# Substitutions in a minibinder against Hcp

## The starting design

The starting design was an 83-residue minibinder directed at Hcp, the tube protein of the type VI secretion system, from the Rhizobium/Agrobacterium group.

Target: MQKRSLIPALVLILLGSTPLAARADALDGLPSDVTFLISGGSWEDPGGLDANGIVPSPKVSGGAAKQAKETRYGHYRLIAVQQPNRPGKVFLQQMQVTDSGSKPIDTIELREFSDKQVYITDIRTDDTSGRNRELGFFASVYLKTNLKMLESESWNVVIDEFGEIQVMRESH

Starting design: MRRFDLAELQQIREAAELLGATILRVWEEEGEDDRPTAYALLLLPDGRRVLVRVTKNSDGPNPSFTITIFYLPDAEEAEEEEE

A model of the two together, with the target as the first chain:
Amino acid sequence: MQKRSLIPALVLILLGSTPLAARADALDGLPSDVTFLISGGSWEDPGGLDANGIVPSPKVSGGAAKQAKETRYGHYRLIAVQQPNRPGKVFLQQMQVTDSGSKPIDTIELREFSDKQVYITDIRTDDTSGRNRELGFFASVYLKTNLKMLESESWNVVIDEFGEIQVMRESH
Amino acid sequence: MRRFDLAELQQIREAAELLGATILRVWEEEGEDDRPTAYALLLLPDGRRVLVRVTKNSDGPNPSFTITIFYLPDAEEAEEEEE
């Protein structure tokens, strides 16, 4: 049941008040020892996508004002923070491309890693995707549950085309 | 050999922004044939230095990158023993 979507319809609140939800706050109070980053993947929000949500309608009178305006798009950033000999944490950022560069618009902690006392040894974005305009994200997180193990486990972080996040240990 | 991909430079900039760091040095090494590897030395706000390695994981219009950050707590890696 790990249905976490990084594309909330709350962006529709452009009507007159922007949500000032804390972004990246998950990183502000944490140790700043980032050890791995993955930058990749793709997401698109065609400007509303709220066939079931709220569509901000800027003073448009008369037309079919269901159309959100700007198409938003970007990529993802997976961030591993790890201090020596301490359990690591993994965060996932949704990055939006804007006229002034990429900005994080959401940051969450992947608690599947935080709850387990893991030591992250590597993160790879993907040896098999590297695809072009495919929506989604894939990365493998390699970790040990004991500093003295010589063998790392592999965990997958997957975001599908709909923005749903799954974190699964890879076995077999 | 030595070709700085603009995308790799942007990854270094974005990593520096995330870390609040100053870029001291940037260079490139030939990794796999078509996968150049970019490196940067960064100075963190607290005075520590980190080595950043940027590896391009895929080709195409939407490449992905793995950025590994090595914290340099002393000079043991940079023992200056490079013969």

The structures were computed, and the effect of each substitution was inferred from the modelled interface rather than measured.

The binder's fourth strand lay alongside a target strand, with Phe65, Ile67 and Ile69 making backbone hydrogen bonds to the target's Ser39, Leu37 and Thr35. From the binder's first helix, Leu18 rested on the target's Leu37 and Ile79, and Leu19 on its Val34. The binder's Glu14 and Arg48 formed salt bridges with the target's Arg77 and Asp33, respectively.

Each trial was compared with the working design, the best up to that point. Substitutions were carried forward only where stated.

## Trial 1: arginine in place of Leu19

This variant was predicted to bind much more weakly. Leu19, in the first helix, had covered the target's Val34, and with arginine the binder could not be placed reliably. A charged side chain probably suited this nonpolar spot poorly.

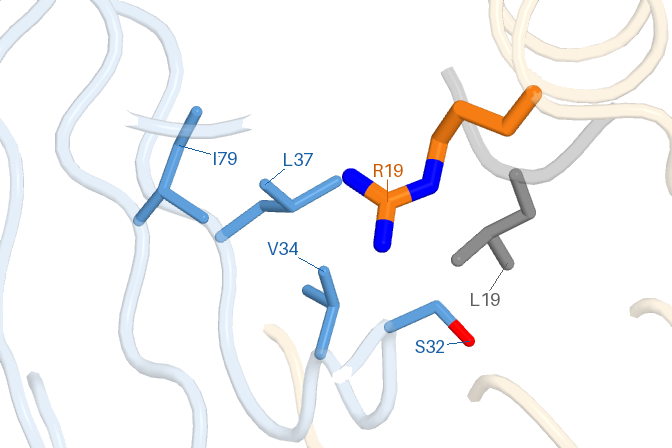
Arginine in place of Leu19, overlaid on the earlier pose near the target's Val34 and Leu37, with the old side chain gray, the new one orange and target residues blue. In every panel, a dashed line is a polar contact in that particular model; some don't hold up in repeat predictions, and the text doesn't count them.

## Trial 2: glutamate in place of Thr55, leucine in place of Glu81

Tighter binding was predicted, and this became the working design. Thr55, in the third strand, had made no lasting target contact, whereas glutamate formed a salt bridge with the target's Arg124. Position 81, in the second helix, had no stable partner before or after. The pose shifted, bringing the binder's Arg48 and Tyr71 into contact with the target's Ser32. Charge pairing may have helped, but neither substitution could be credited alone.

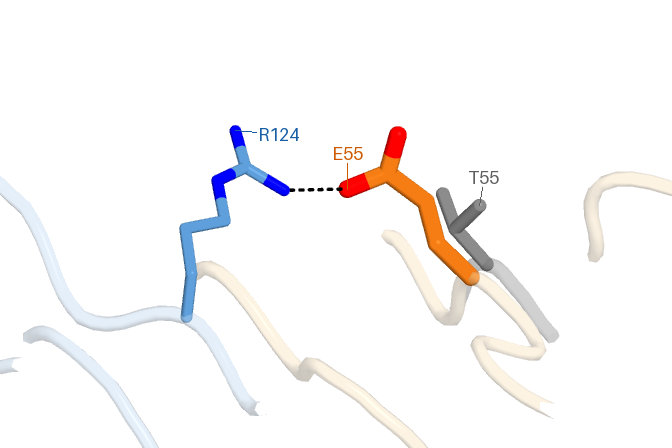
Glutamate in place of Thr55 beside the target's Arg124, with the old binder overlaid on the new pose.

## Trial 3: leucine in place of Phe65

Predicted binding fell sharply. Phe65, in the fourth strand, had hydrogen-bonded to the target's Ser39 through its backbone, and the variant had no dependable pose. Leucine offers the same backbone groups, so the ring may have been needed to hold the strand in position.

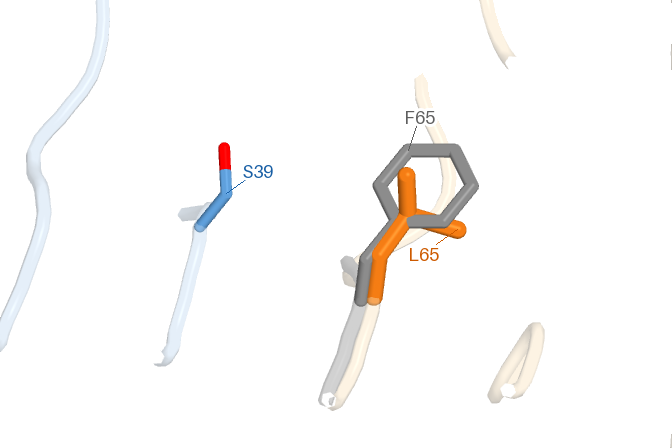
Leucine in place of Phe65, overlaid on the earlier pose by the target's Ser39.

## Trial 4: threonine in place of Glu14, tyrosine in place of Ser58

The pair was predicted to bind far more weakly, and its placement became uncertain. In the working design, helical Glu14 had only grazed the target's His75, Arg77 and Ser102, and the loop residue Ser58 its Asp127. Such light contacts did not explain the loss, though threonine is a poorer helix former than glutamate.

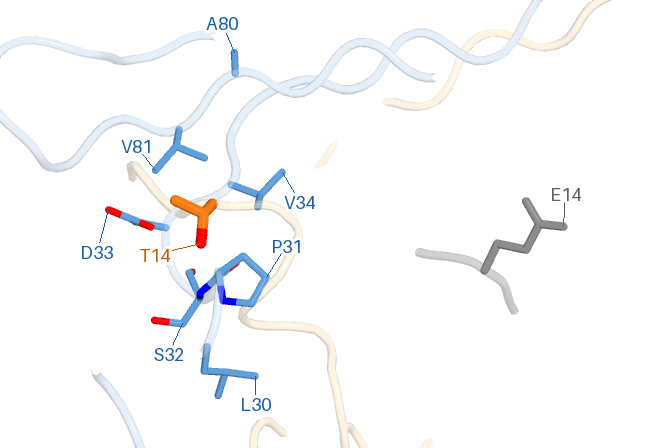
Threonine in place of Glu14, overlaid on the earlier pose, with target residues including Ser32, Asp33 and Val34.

## Trial 5: histidine in place of Leu19

Histidine led to much weaker predicted binding. Where leucine had met the target's Val34, the variant left no trustworthy interface to inspect. Together with the arginine result, this suggested that polar groups were poorly tolerated at this helix position, even without a full charge.

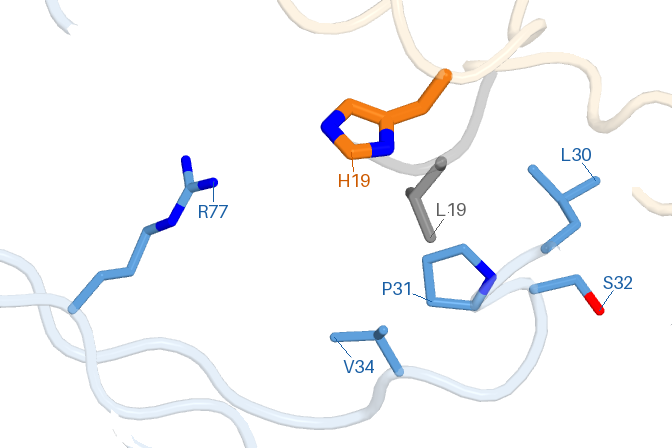
Histidine in place of Leu19, overlaid on the earlier pose near the target's Ser32 and Val34.

## Trial 6: methionine in place of Arg53

Predicted binding stayed about the same. Arg53, in the third strand, had sat near the like charge of the target's Arg124. Methionine removed that potential repulsion but found no regular partner, and the pose shifted. The neighboring positive charges had apparently cost little.

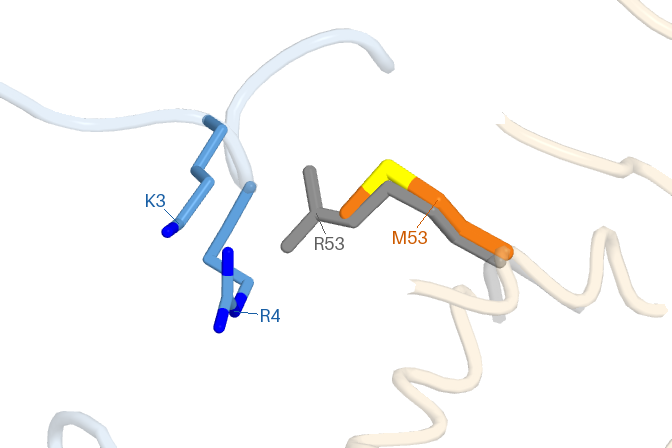
Methionine in place of Arg53, with the target's Lys3 and Arg4 and the old binder overlaid on the new pose.

## Trial 7: phenylalanine in place of both Leu19 and Tyr71

This combination was predicted to bind much more weakly. Phe19 lost leucine's contact with the target's Val34. In the fourth strand, Tyr71 had lain against the target's Ser32, Asp33 and Val34 and hydrogen-bonded to their backbone, but phenylalanine kept only the packing against Ser32. The binder's Leu18 and Arg48 also lost contacts, although its Ile69 reached the target's Leu37. Either the missing hydroxyl or the bulkier residue 19 could have been responsible.

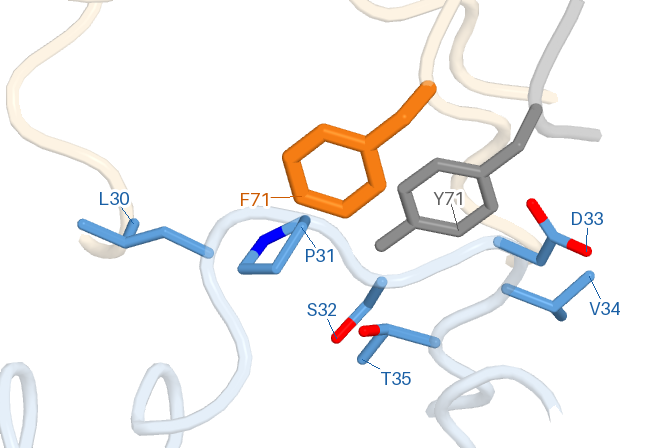
Phenylalanine in place of Tyr71, with the target's Leu30 through Thr35.

## Trial 8: valine in place of Ile67

A large drop in predicted binding followed. Valine preserved this fourth-strand residue's backbone hydrogen bonding and packing with the target's Leu37, and the binder's Glu14 regained its salt bridge to the target's Arg77. The contacts therefore did not account for the drop. Being one carbon smaller, valine may have filled the space less snugly.

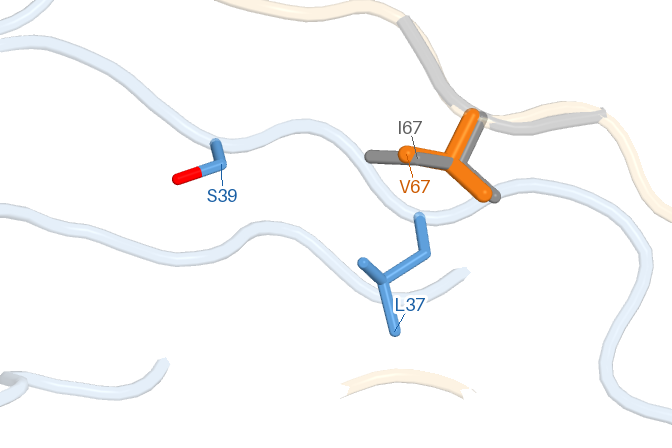
Valine in place of Ile67 by the target's Leu37 and Ser39.

## Trial 9: valine in place of Pro63

The binding prediction hardly moved. Pro63, in the loop before the fourth strand, had brushed the target's Ser39 and Gly40, while valine brushed only Gly40. Proline's rigidity seemed dispensable at this margin of the interface.

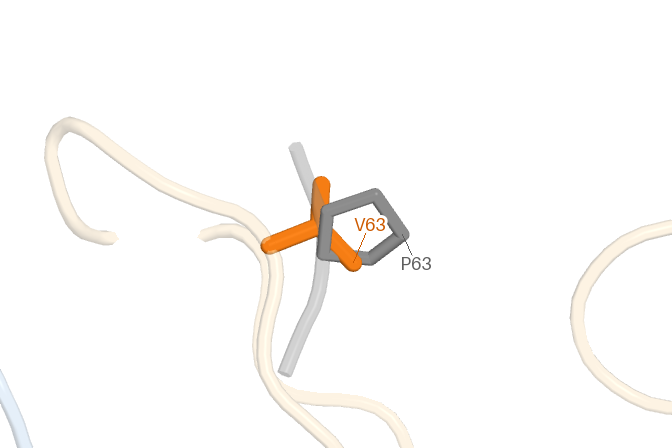
Valine in place of Pro63, with no target residue close enough to draw.

## Trial 10: methionine in place of Leu19, valine in place of Ile67

The variant was predicted to bind more weakly. Met19 still met the target's Val34, and Val67 kept the backbone bonding and packing with its Leu37. The decline was smaller than with Val67 alone, so flexible, nonpolar methionine appeared tolerable and may have partly compensated.

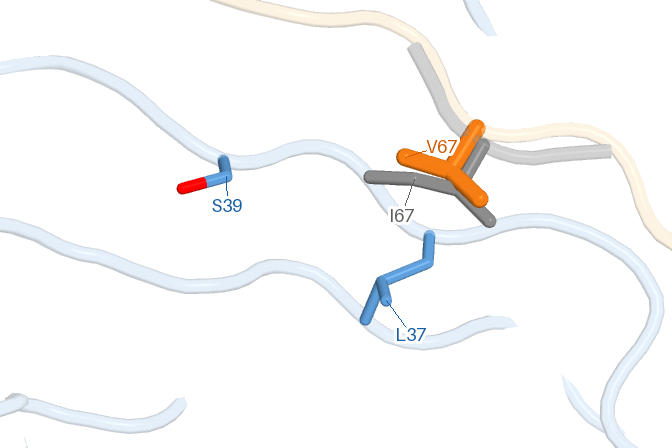
Valine in place of Ile67, with the target's Leu37 and Ser39.

## Trial 11: alanine in place of Gly47

Alanine left predicted binding essentially unchanged. Neither residue at this third-strand position kept contact with the target. A hydrogen bond appeared between the binder's Ser58 and the target's Asp127, without evident benefit.

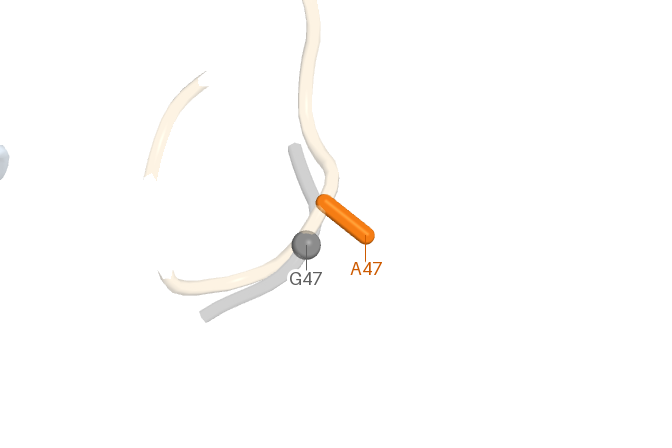
Alanine in place of Gly47, with no target residue near enough to show.

## Trial 12: leucine in place of Ala15, methionine in place of Leu18

These substitutions were predicted to bind about as tightly as the working design. In the first helix, Leu15 only skimmed the target's Leu37, as alanine had. Met18 retained the contacts with the target's Leu37 and Ile79 and added its Val34, while the binder's Glu14 paired with the target's Arg77. The patch seemed to accept other nonpolar side chains without rewarding their extra reach.

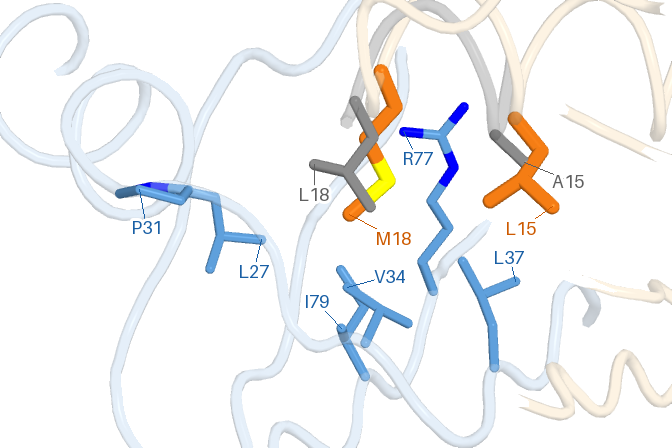
Leucine in place of Ala15 and methionine in place of Leu18, near the target's Val34, Leu37 and Ile79.

## Trial 13: tyrosine in place of Pro45, tryptophan in place of Thr68

Weaker binding was predicted. Loop position 45 had no consistent target contact with either residue. In the fourth strand, Trp68 lay on the target's Phe36, as threonine had, and added a hydrogen bond to its Asp122. The pose shifted and the binder's Ile69 reached the target's Leu37. These gains did not explain the decline, which might have come from tryptophan's bulk or the loss of the loop proline.

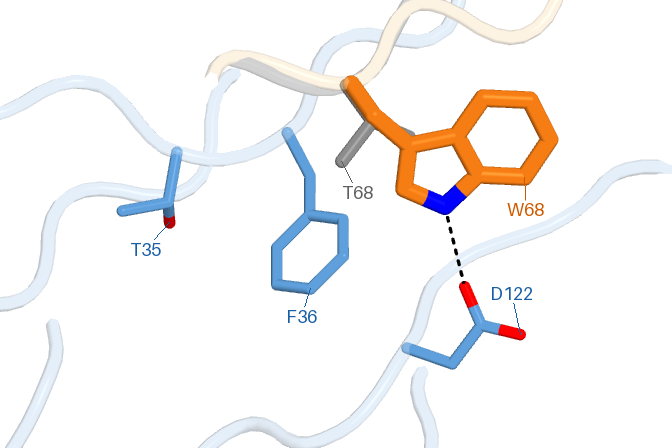
Tryptophan in place of Thr68 by the target's Phe36 and Asp122, with the old binder overlaid on the new pose.

## Trial 14: phenylalanine in place of both Leu19 and Ile67

This design was predicted to bind far more weakly. Phe19 maintained contact with the target's Val34, and Phe67 kept the backbone bonding and packing with its Leu37. The pose shifted, however, and the binder's Leu18 came off that Leu37 while its Ile69 met the target's Phe36. One or both rings may have crowded the nonpolar patch.

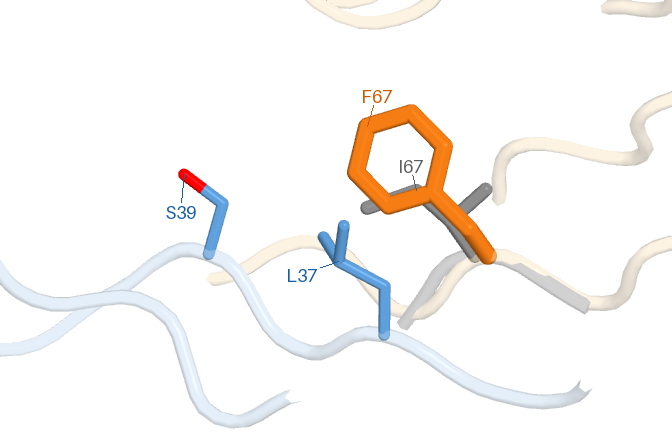
Phenylalanine in place of Ile67 by the target's Leu37 and Ser39.

## Trial 15: leucine in place of Arg13

Predicted binding weakened greatly, and no convincing pose emerged. Arg13, in the first helix, had held no persistent target contact, so the interface offered no explanation. It may have mattered to the binder's own structure.

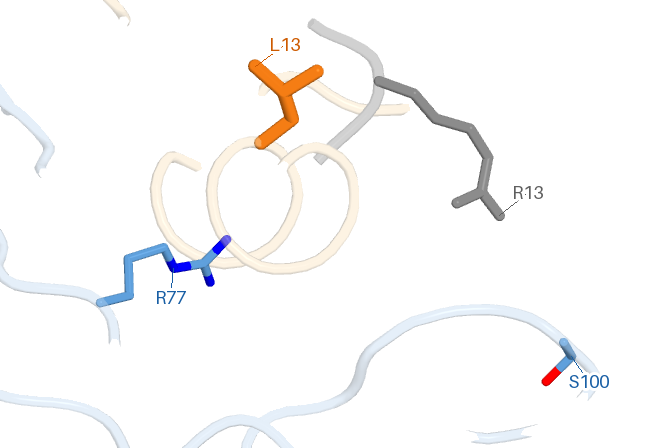
Leucine in place of Arg13, overlaid on the earlier pose with the target's Arg77 and Ser100.

## Trial 16: aspartate in place of Gln11, threonine in place of Ala15

Much weaker binding was predicted for this pair in the first helix. Asp11 kept glutamine's hydrogen bond to the target's Ser39, and Thr15 lightly touched its Arg77 as well as Leu37. The binder's Glu14 gained a hydrogen bond involving backbone with that Arg77, but Leu18 lost the target's Leu37 and Arg48 lost its bond to the target's Ser32. Both new residues favor helices less than the old ones, and may have unsettled this one.

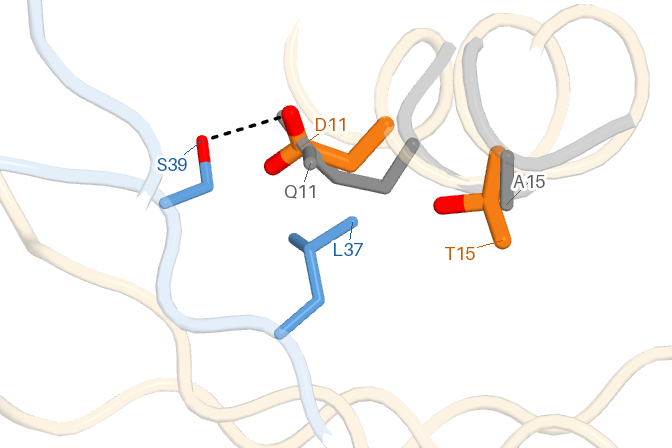
Aspartate in place of Gln11 and threonine in place of Ala15, near the target's Leu37 and Ser39.

## Trial 17: proline in place of Thr68

The variant was predicted to bind more tightly and became the working design. Proline rested on the target's Phe36, as threonine had, while the binder's Phe65 gained packing against the target's Ser39 and Ile69 against its Leu37. Proline often disrupts strands because it lacks a backbone NH, but here the backbone bonds to the target came from neighboring residues. Its compact ring may have suited the aromatic partner and steadied the strand.

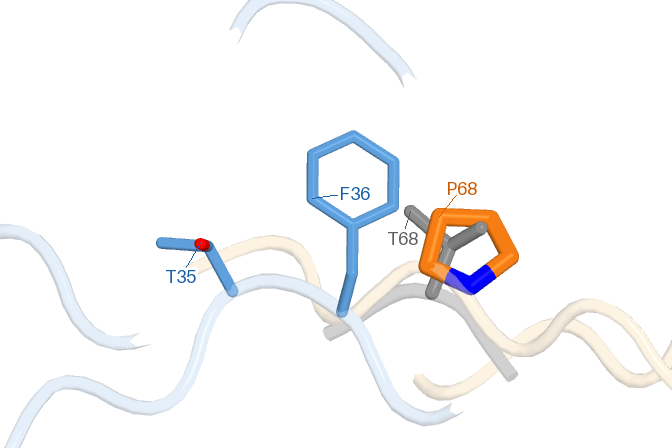
Proline in place of Thr68 beside the target's Thr35 and Phe36.

## Trial 18: glutamine in place of Glu55

Removing the charge made no clear difference to predicted binding. By now Glu55, in the third strand, only grazed the target's Arg124, and glutamine made no sustained contact. The salt bridge seen in trial 2 thus appeared unnecessary in this design.

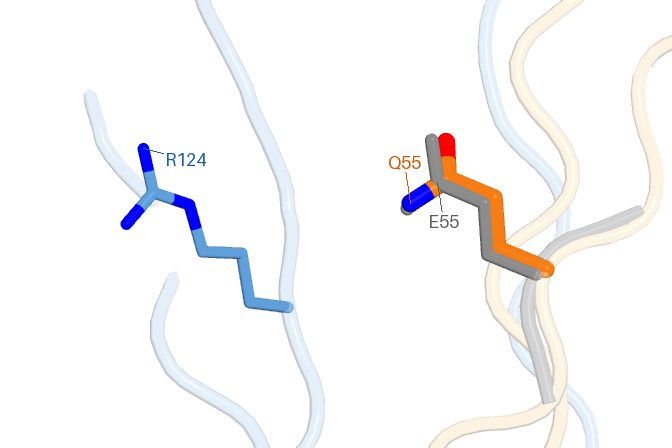
Glutamine in place of Glu55 near the target's Arg124.

## The final design

The best design overall came from trial 17 and carried Glu55, Pro68 and Leu81. It was predicted to bind much more tightly than the starting design, with a confidently modelled interface.

Final design: MRRFDLAELQQIREAAELLGATILRVWEEEGEDDRPTAYALLLLPDGRRVLVRVEKNSDGPNPSFTIPIFYLPDAEEAEELEE

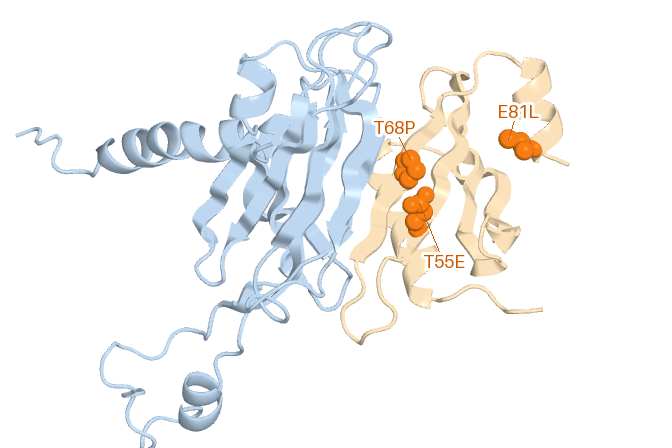
The final complex, with the target pale blue, the binder pale orange and side chains that differ from the start as orange spheres.

## What this target wants from a binder

The predictions favored a strand paired with the target's Thr35 to Ser39 through the backbone of binder positions 65, 67 and 69. Phenylalanine was preferred to leucine at 65, isoleucine to valine at 67, and proline to threonine at 68, against the target's Phe36. Ile69 added nonpolar packing. Tyr71 hydrogen-bonded to the target's backbone around Val34, although its contribution was never isolated.

On the helix, the predictions favored leucine, or possibly methionine, at binder positions 18 and 19, covering the target's Val34, Leu37 and Ile79. Polar contacts persisted from the binder's Gln11 to the target's Ser39 and from Arg48 to the target's Asp33, while charge matching near the target's Arg124 seemed to matter little.

The predictions argued against arginine or histidine at binder position 19 and against leucine in place of Arg13. Less conclusively, because they came in pairs, they also disfavored aromatic rings at 19, 67 or 68 and poor helix formers at 11, 14 or 15.